Fitting a minibinder to the helical face of a DUF892 protein

The surface this binder covers is mostly helix. One stretch comes from the early part of the target chain and another from near its C-terminus, and together they present leucine and phenylalanine side chains among lysines, serines and a histidine. The target is a DUF892 family protein from Bacteroidota, possibly a single domain of it, and the binder is a helical miniprotein of 78 residues.

Target sequence: MNATNIQDFSTLLQRLWSIENLLVEAMPGMIEKASNLGLQKSLAHHFEETRQHKVAIEAICKQLGIDPTGGEPDMGLQEILKQGDKELSKGSAETSGEEIDAILINNALQVEQYEMDAYMPAGDAAEFAGFEGVSQRLRLTLAEERQADTKLRFLLKSLYSPTAEIGQMGN

Starting binder: MSERERLARRLREAVGSADVDRMFETVDEILARYPDPREFFRDAVRAHRGNPQALKRIAALAEEADPDAAAGLFRDEQ

Predicted starting complex, target first:
């Protein structure tokens, strides 16, 4: 492994750290706004996962002699979060909890897709560079983000299931 | 209490409390040990008769875990 490969990989890790740090800062507000109990619990659980993802990146950076805070705040994620805030600000006191929950879920789904798009090339880069343990750790986080995406899609489906279907199930 | 009964109870309870993470953990554990999860979902449906929100969660969960299991879940001869 040469110095150029390490510097390129440093940039990817710093990006991941910025993404997770921004989410650690944003998620408590999302949890507070959620009205559906299942959504609140799922966001709280994923917030703890997000904190652990940040710790994992910090540990990887320490092992490799990289400053995880050495990059710029991730503008792509900031834009996604700003768009979610903009959607929430269009609401009023009469906006239903279900409408707020749908905005939160759709914004969180955009976040999860953004994270998966960031972790996949980082995991590939670690593997290419021969950092097998680092690659496995990053792919574990990728799998957790995929599962978070699946849980969010489950929650959205649960909010919008047709009444006719439910009547048939309920007997 | 058997392992099967423990998992069935966990699924019923997680569905009832809307504990999404527990639902997914329980289904993962069920699928790791039992090739056919259909009776676990049927048990959950029976336990939550008359609770439309719980039934919505079971339907969505079954579809995510095993679409074939979901297809037969709510027949009259359950």
């Amino acid at each position: 492994m040469n110095a150029t490969n390490i510097q390129d990989f440093s940039t990817l890790l710093q990006r991941l750290w910025s993404i997770e740090n921004l989410l650690v800062e944003a998620m408590p507000g999302m949890i507070e706004k959620a009205s559906n109990l299942g959504l609140q619990k799922s966001l709280a659980h994923h917030f703890e996962e997000t904190r652990q993802h940040k710790v994992a990146i910090e540990a990887i950076c320490k092992q490799l002699g990289i400053d995880p805070t050495g990059g710029e705040p991730d503008m792509g994620l900031q834009e996604i979060l700003k768009q979610g805030d903009k959607e929430l600000s269009k609401g009023s006191a009469e906006t239903s909890g279900e409408e707020i929950d749908a905005i939160l879920i759709n914004n969180a789904l955009q976040v999860e897709q953004y994270e998966m798009d960031a972790y996949m090339p980082a995991g590939d880069a670690a593997e290419f560079a021969g950092f097998e343990g680092v690659s496995q750790r990053l792919r574990l986080t990728l799998a957790e983000e995929r599962q978070a995406d699946t849980k969010l899609r489950f929650l959205l489906k649960s909010l919008y299931s047709p009444t006719a279907e439910i009547g048939q199930m309920g007997n | 209490m058997s392992e099967r009964e423990r998992l069935a109870r966990r699924l019923r309870e997680a569905v009832g409390s809307a504990d999404v993470d527990r639902m997914f953990e329980t289904v993962d554990e069920i699928l790791a040990r039992y090739p056919d999860p259909r009776e676990f979902f049927r048990d959950a449906v029976r336990a939550h008769r008359g609770n439309p929100q719980a039934l919505k969660r079971i339907a969505a969960l079954a579809e995510e875990a095993d679409p074939d299991a979901a297809a037969g879940l709510f027949r009259d001869e359950q």

The structures here are all computed, and every verdict on binding is a prediction drawn from a modeled interface, with nothing measured.

In the starting model, the binder's helix 2 lays V20, M23 and F24 against the target's F154, with V20 also reaching G38, K151 and L155. Binder D21 forms a hydrogen bond with target H45 and a salt bridge with K151, and binder S17 makes a backbone hydrogen bond to target K41. From helix 4, the binder's R57, A60 and L61 also meet F154, while its K56 lies against target S161 and I166. Each design below makes one mutation in the binder and is compared with the parent sequence, meaning the best one found up to that point.

The first design is F24W. In helix 2, the phenylalanine rests against the target's T150, K151 and F154. With tryptophan the design ranks far lower, and the parent sequence stays. The model cannot place this binder on the target with any confidence, so there are no new contacts to read. A plausible explanation is that the larger indole does not fit a space that suits a plain phenyl ring.

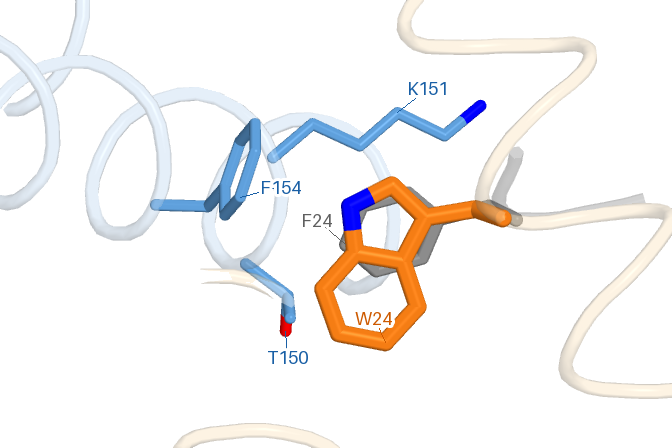
F24W beside target T150, K151 and F154, with the old side chain in gray, the new one in orange and the target's residues in blue. Throughout, dashed lines are the polar contacts of just the one model drawn; the description keeps to bonds found in a majority of the models.

A60V changes an alanine in helix 4 whose only target partner is F154. This design is predicted to bind far better and becomes the parent sequence. Valine keeps F154 and extends to the target's K157 and S158, although binder V20 loses touch with target G38. The two extra methyl groups probably fill a gap that alanine leaves open, burying more surface against the target helix.

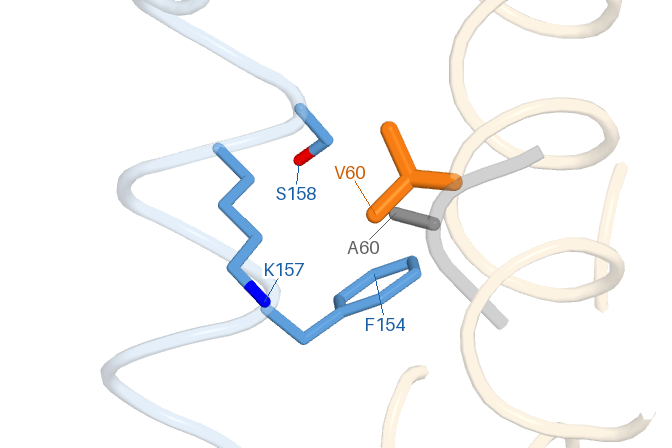
A60V with target F154, K157 and S158.

One turn along helix 4, E64 forms a salt bridge with the target's K157, and the next design replaces it through E64M. It ranks higher, so the methionine is carried forward with V60. The new side chain lies across target T150, R153, F154 and K157. Elsewhere, binder V20 regains G38 and K56 touches S161, while V60 gives up S158 and L61 gives up F154. An exposed salt bridge is often worth little, because water solvates both charges well. Methionine likely offers more by covering the edge of F154 and the greasy stems of the arginine and lysine.

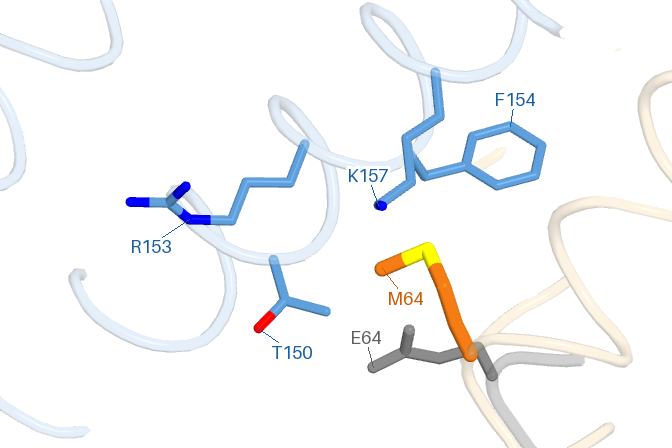
E64M with target T150, R153, F154 and K157.

V60D puts an acid where valine touches the target's F154 and K157. The design ranks far worse and is set aside. Aspartate stays against F154 and makes a salt bridge to K157, but the binder loses its V20 contact with G38 and its M64 contact with K157. The new charge pair apparently cannot repay the cost of taking a carboxylate out of water and holding it next to an aromatic ring.

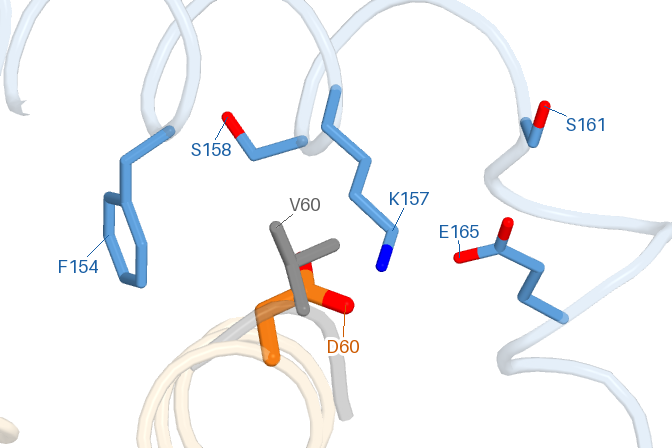
V60D with target F154, K157, S158, S161 and E165.

R49E reverses a charge in a binder loop, where the arginine has no lasting partner on the target. The ranking is essentially unchanged, and the parent sequence keeps R49. Glutamate finds no consistent partner either, which suggests that the interface is largely indifferent to the charge here.

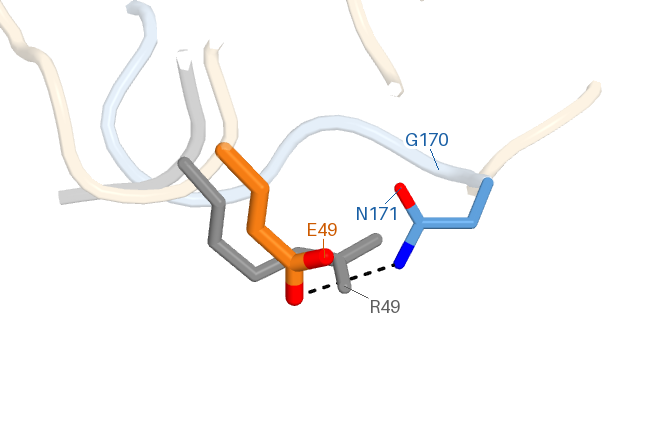
R49E with target G170 and N171.

With V60Y, an aromatic ring replaces the valine that sits against target F154 and K157. The mutation is expected to hurt badly and is dropped. Tyrosine touches the same residues, but the binder shifts on the target. Its L61 picks up F154, while the S17 hydrogen bond to K41, the V20 contact with G38 and the M64 contact with K157 all disappear. The ring seems too large for the gap, so that making room for it disturbs contacts well away from the mutation.

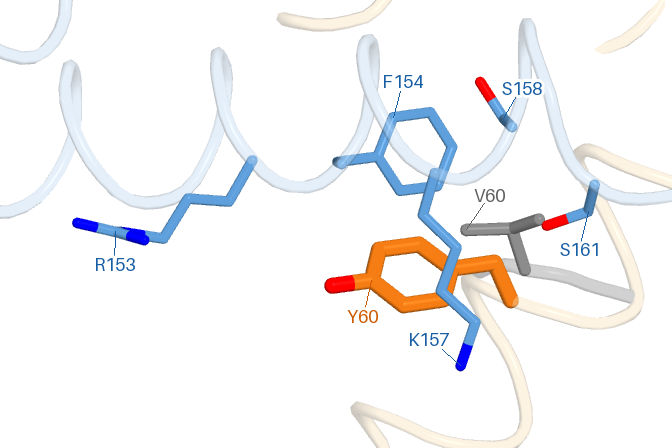
V60Y with target R153, F154, K157, S158 and S161.

V60H tries a smaller, more polar ring in place of the same valine, between target F154 and K157. It ranks far lower than the parent sequence, which stays as it is. Histidine keeps both partners, adds S158 and forms a hydrogen bond with the target's S161. Binder L61 gains F154, while V20 and M64 lose G38 and K157 respectively. The new hydrogen bond probably does not make up for fitting a flat, polar ring into a spot that suits a compact hydrocarbon.

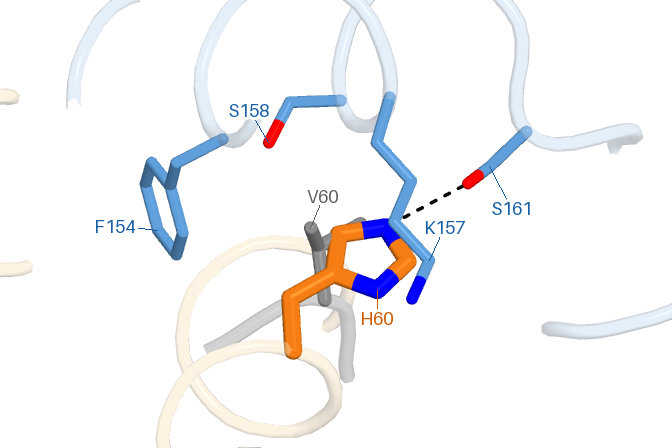
V60H with target F154, K157, S158 and S161.

Next door in helix 4, A59 touches I166 near the target's C-terminus, and A59L enlarges it. The two sequences rank about level, so alanine stays. Leucine also meets I166, and binder L55 joins it there. This contact lies at the rim of the interface, where extra hydrophobic surface seems to count for little.

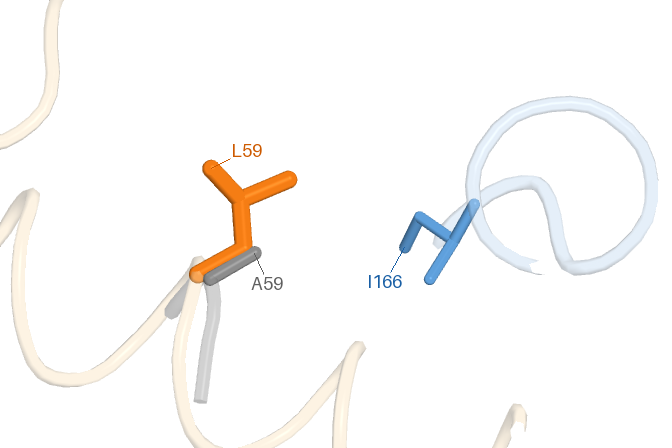
A59L with target I166.

V60L adds one carbon to the side chain facing the target's F154 and K157. The design is predicted to bind worse, and valine is retained. Leucine reaches S158 as well, but the binder moves. Its D28 gains a hydrogen bond to target Q147 and its L61 meets F154, while the links from S17 to K41, V20 to G38 and M64 to K157 are lost. Since leucine is just as nonpolar as valine, size and shape are the likely problem. The drop is smaller than with tyrosine, histidine or aspartate, which fits a site that wants something both small and nonpolar.

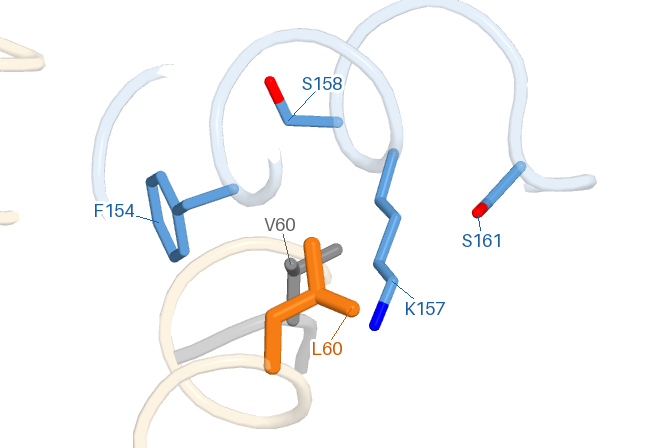
V60L with target F154, K157, S158 and S161.

R57Y changes a helix 4 arginine that leans on the target's F154. This design ranks better and takes over as the parent sequence, which now carries Y57, V60 and M64. Tyrosine keeps F154, adds S158 and makes a hydrogen bond to N36, in a target loop. The hydrogen bond from binder D21 to H45, which comes and goes between models, returns, as does the L61 contact with F154, while M64 lets go of K157. Tyrosine probably suits this spot because its ring covers the late helix while its hydroxyl reaches the early stretch of the target. Removing a positive charge from a lysine-rich face may also contribute.

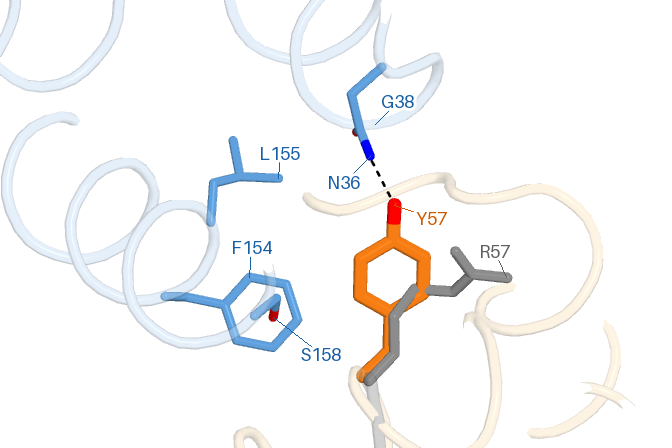
R57Y with target N36, G38, F154, L155 and S158.

In the binder's helix 3, R42 makes no regular contact with the target. The R42L design ranks much like its parent and is not adopted. Leucine does not engage the target either, and the only addition is a contact between binder L55 and target G167. The position appears to lie outside the working interface.

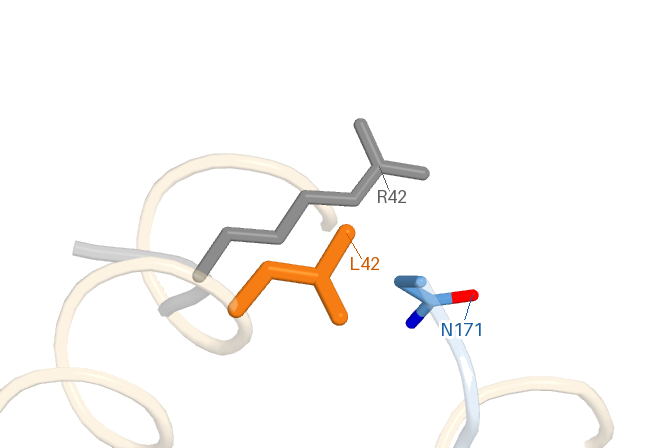
R42L with target N171.

F24Y adds a hydroxyl to the helix 2 ring that lies against target T150, K151 and F154. The design ranks lower, so phenylalanine remains. Tyrosine holds T150 and F154 but loses K151. Binder D21 also comes away from H45, hydrogen bond included, and V20 leaves G38. Taken with the tryptophan result, this suggests a close fit in which a larger or more polar ring unsettles its neighbors on helix 2.

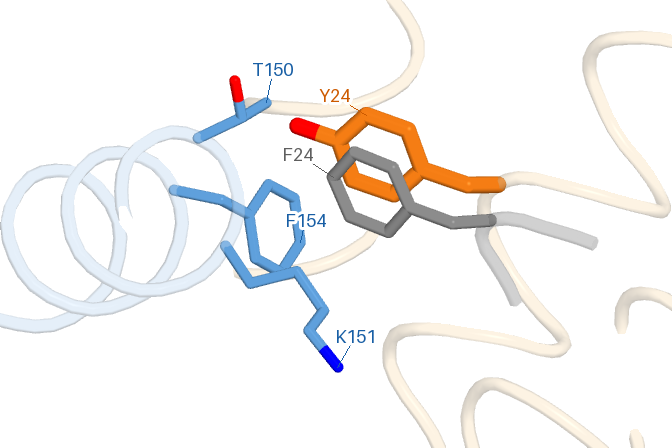
F24Y with target T150, K151 and F154.

A59L comes up again, this time in the parent sequence that carries Y57, where the alanine only grazes target I166. There is no real change in rank, and the mutation is left out. Leucine now lies against the target's E165, and binder E63 ends up close to that same acid. A small gain in contact may be offset by repulsion between the like charges, or both may be too peripheral to matter.

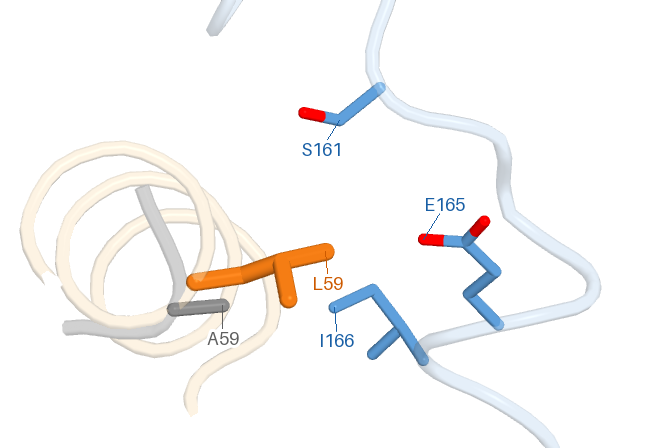
A59L with target S161, E165 and I166.

V60H is also retried alongside Y57, where the valine touches target F154, K157 and S158. It ranks worse, and the parent sequence holds. Histidine keeps those contacts and again forms a hydrogen bond with S161. Binder K56 trades its side-on contact with S161 for a hydrogen bond to that residue's backbone, binder E63 forms a salt bridge with K157, and V20 loses G38. The penalty is milder than before, perhaps because of the extra polar links, but valine still seems the better fit.

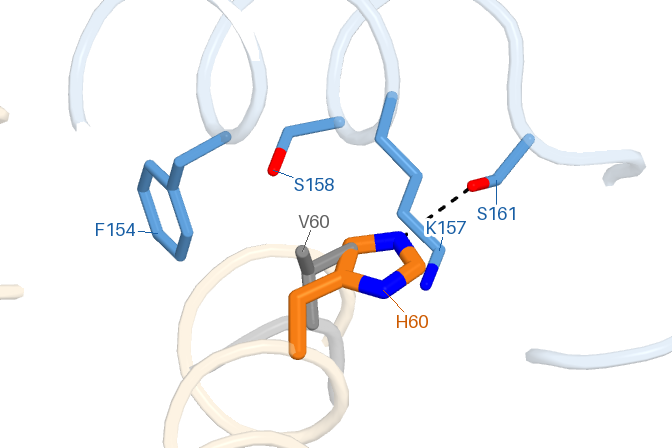
V60H with target F154, K157, S158 and S161.

K56Q removes the charge from a helix 4 lysine that rests against target S161. Predicted binding is about the same, and lysine stays. Glutamine makes hydrogen bonds to the backbone of S161 and to T163, and it touches I166. These contacts do not explain the flat result, though exposed hydrogen bonds may simply replace ones made with water.

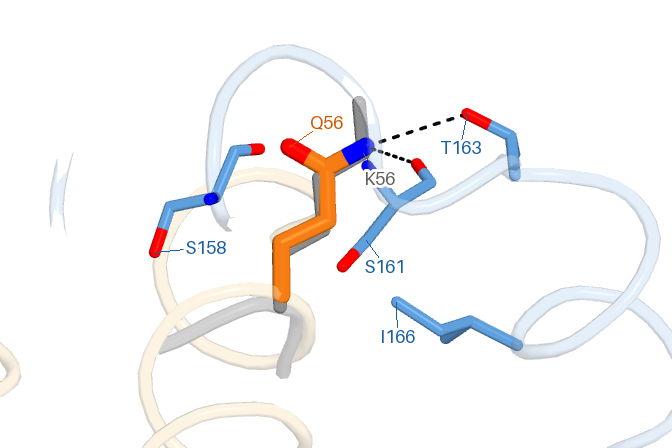
K56Q with target S158, S161, T163 and I166.

A18D alters the loop leading into the binder's helix 2, where alanine touches the target's L37. The design ranks neither higher nor lower to any clear degree, so the parent sequence is kept. Aspartate still touches L37, while binder D21 loses its hydrogen bond to H45. This edge position may be open enough for the acid to stay in water.

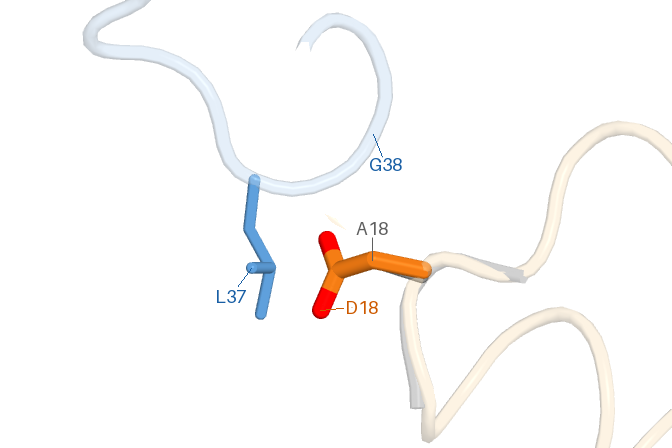
A18D with target L37 and G38.

A59Y places a large ring where the helix 4 alanine brushes target I166. The result is a near tie, and the parent sequence is unchanged. Tyrosine makes fuller contact with I166, but as with leucine, more bulk toward the target's tail seems to bring no advantage.

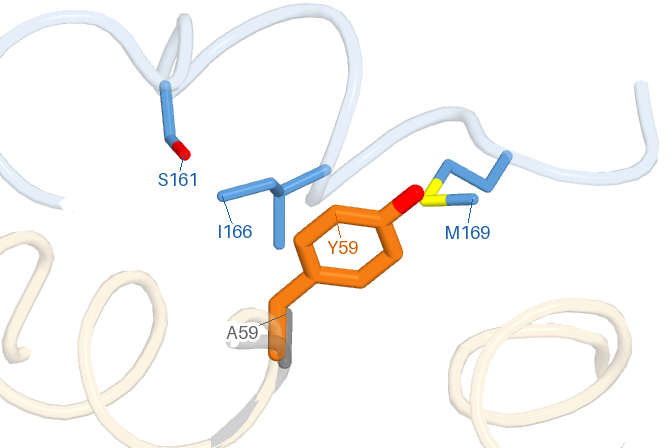
A59Y with target S161, I166 and M169.

The best design overall carries R57Y, A60V and E64M, all on one face of helix 4. It ranks far higher than the starting binder, and its modeled interface is confident.

Final binder: MSERERLARRLREAVGSADVDRMFETVDEILARYPDPREFFRDAVRAHRGNPQALKYIAVLAEMADPDAAAGLFRDEQ

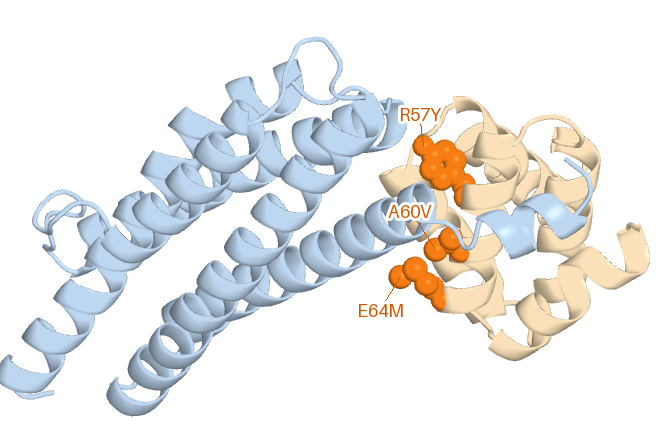
The whole final complex, with the target in pale blue, the binder in pale orange and the side chains that differ from the start as orange spheres.

Above all, the predictions favor a close, largely nonpolar fit around the target's F154. In the final model, the binder's V20, M23 and F24 meet it from helix 2, and Y57, V60, L61 and M64 meet it from helix 4. Position 24 does best with phenylalanine, and position 60 with valine, which is larger than alanine yet still compact. Position 64 prefers methionine to a charge pair with K157, and position 57 favors tyrosine, whose ring and hydroxyl link F154 and S158 with N36. The binder's polar links, from S17 to K41 and from D21 to H45 and K151, are present at both start and finish, though neither binder residue is tested by mutation.

The models argue against enlarging the ring at position 24, and against putting anything bulky, polar or charged at position 60, even when it brings a new hydrogen bond or salt bridge. The mutations tried at binder positions 18, 42, 49, 56 and 59 make little predicted difference, so the predictions favor refining the fit around F154 over adding contacts along the target's tail.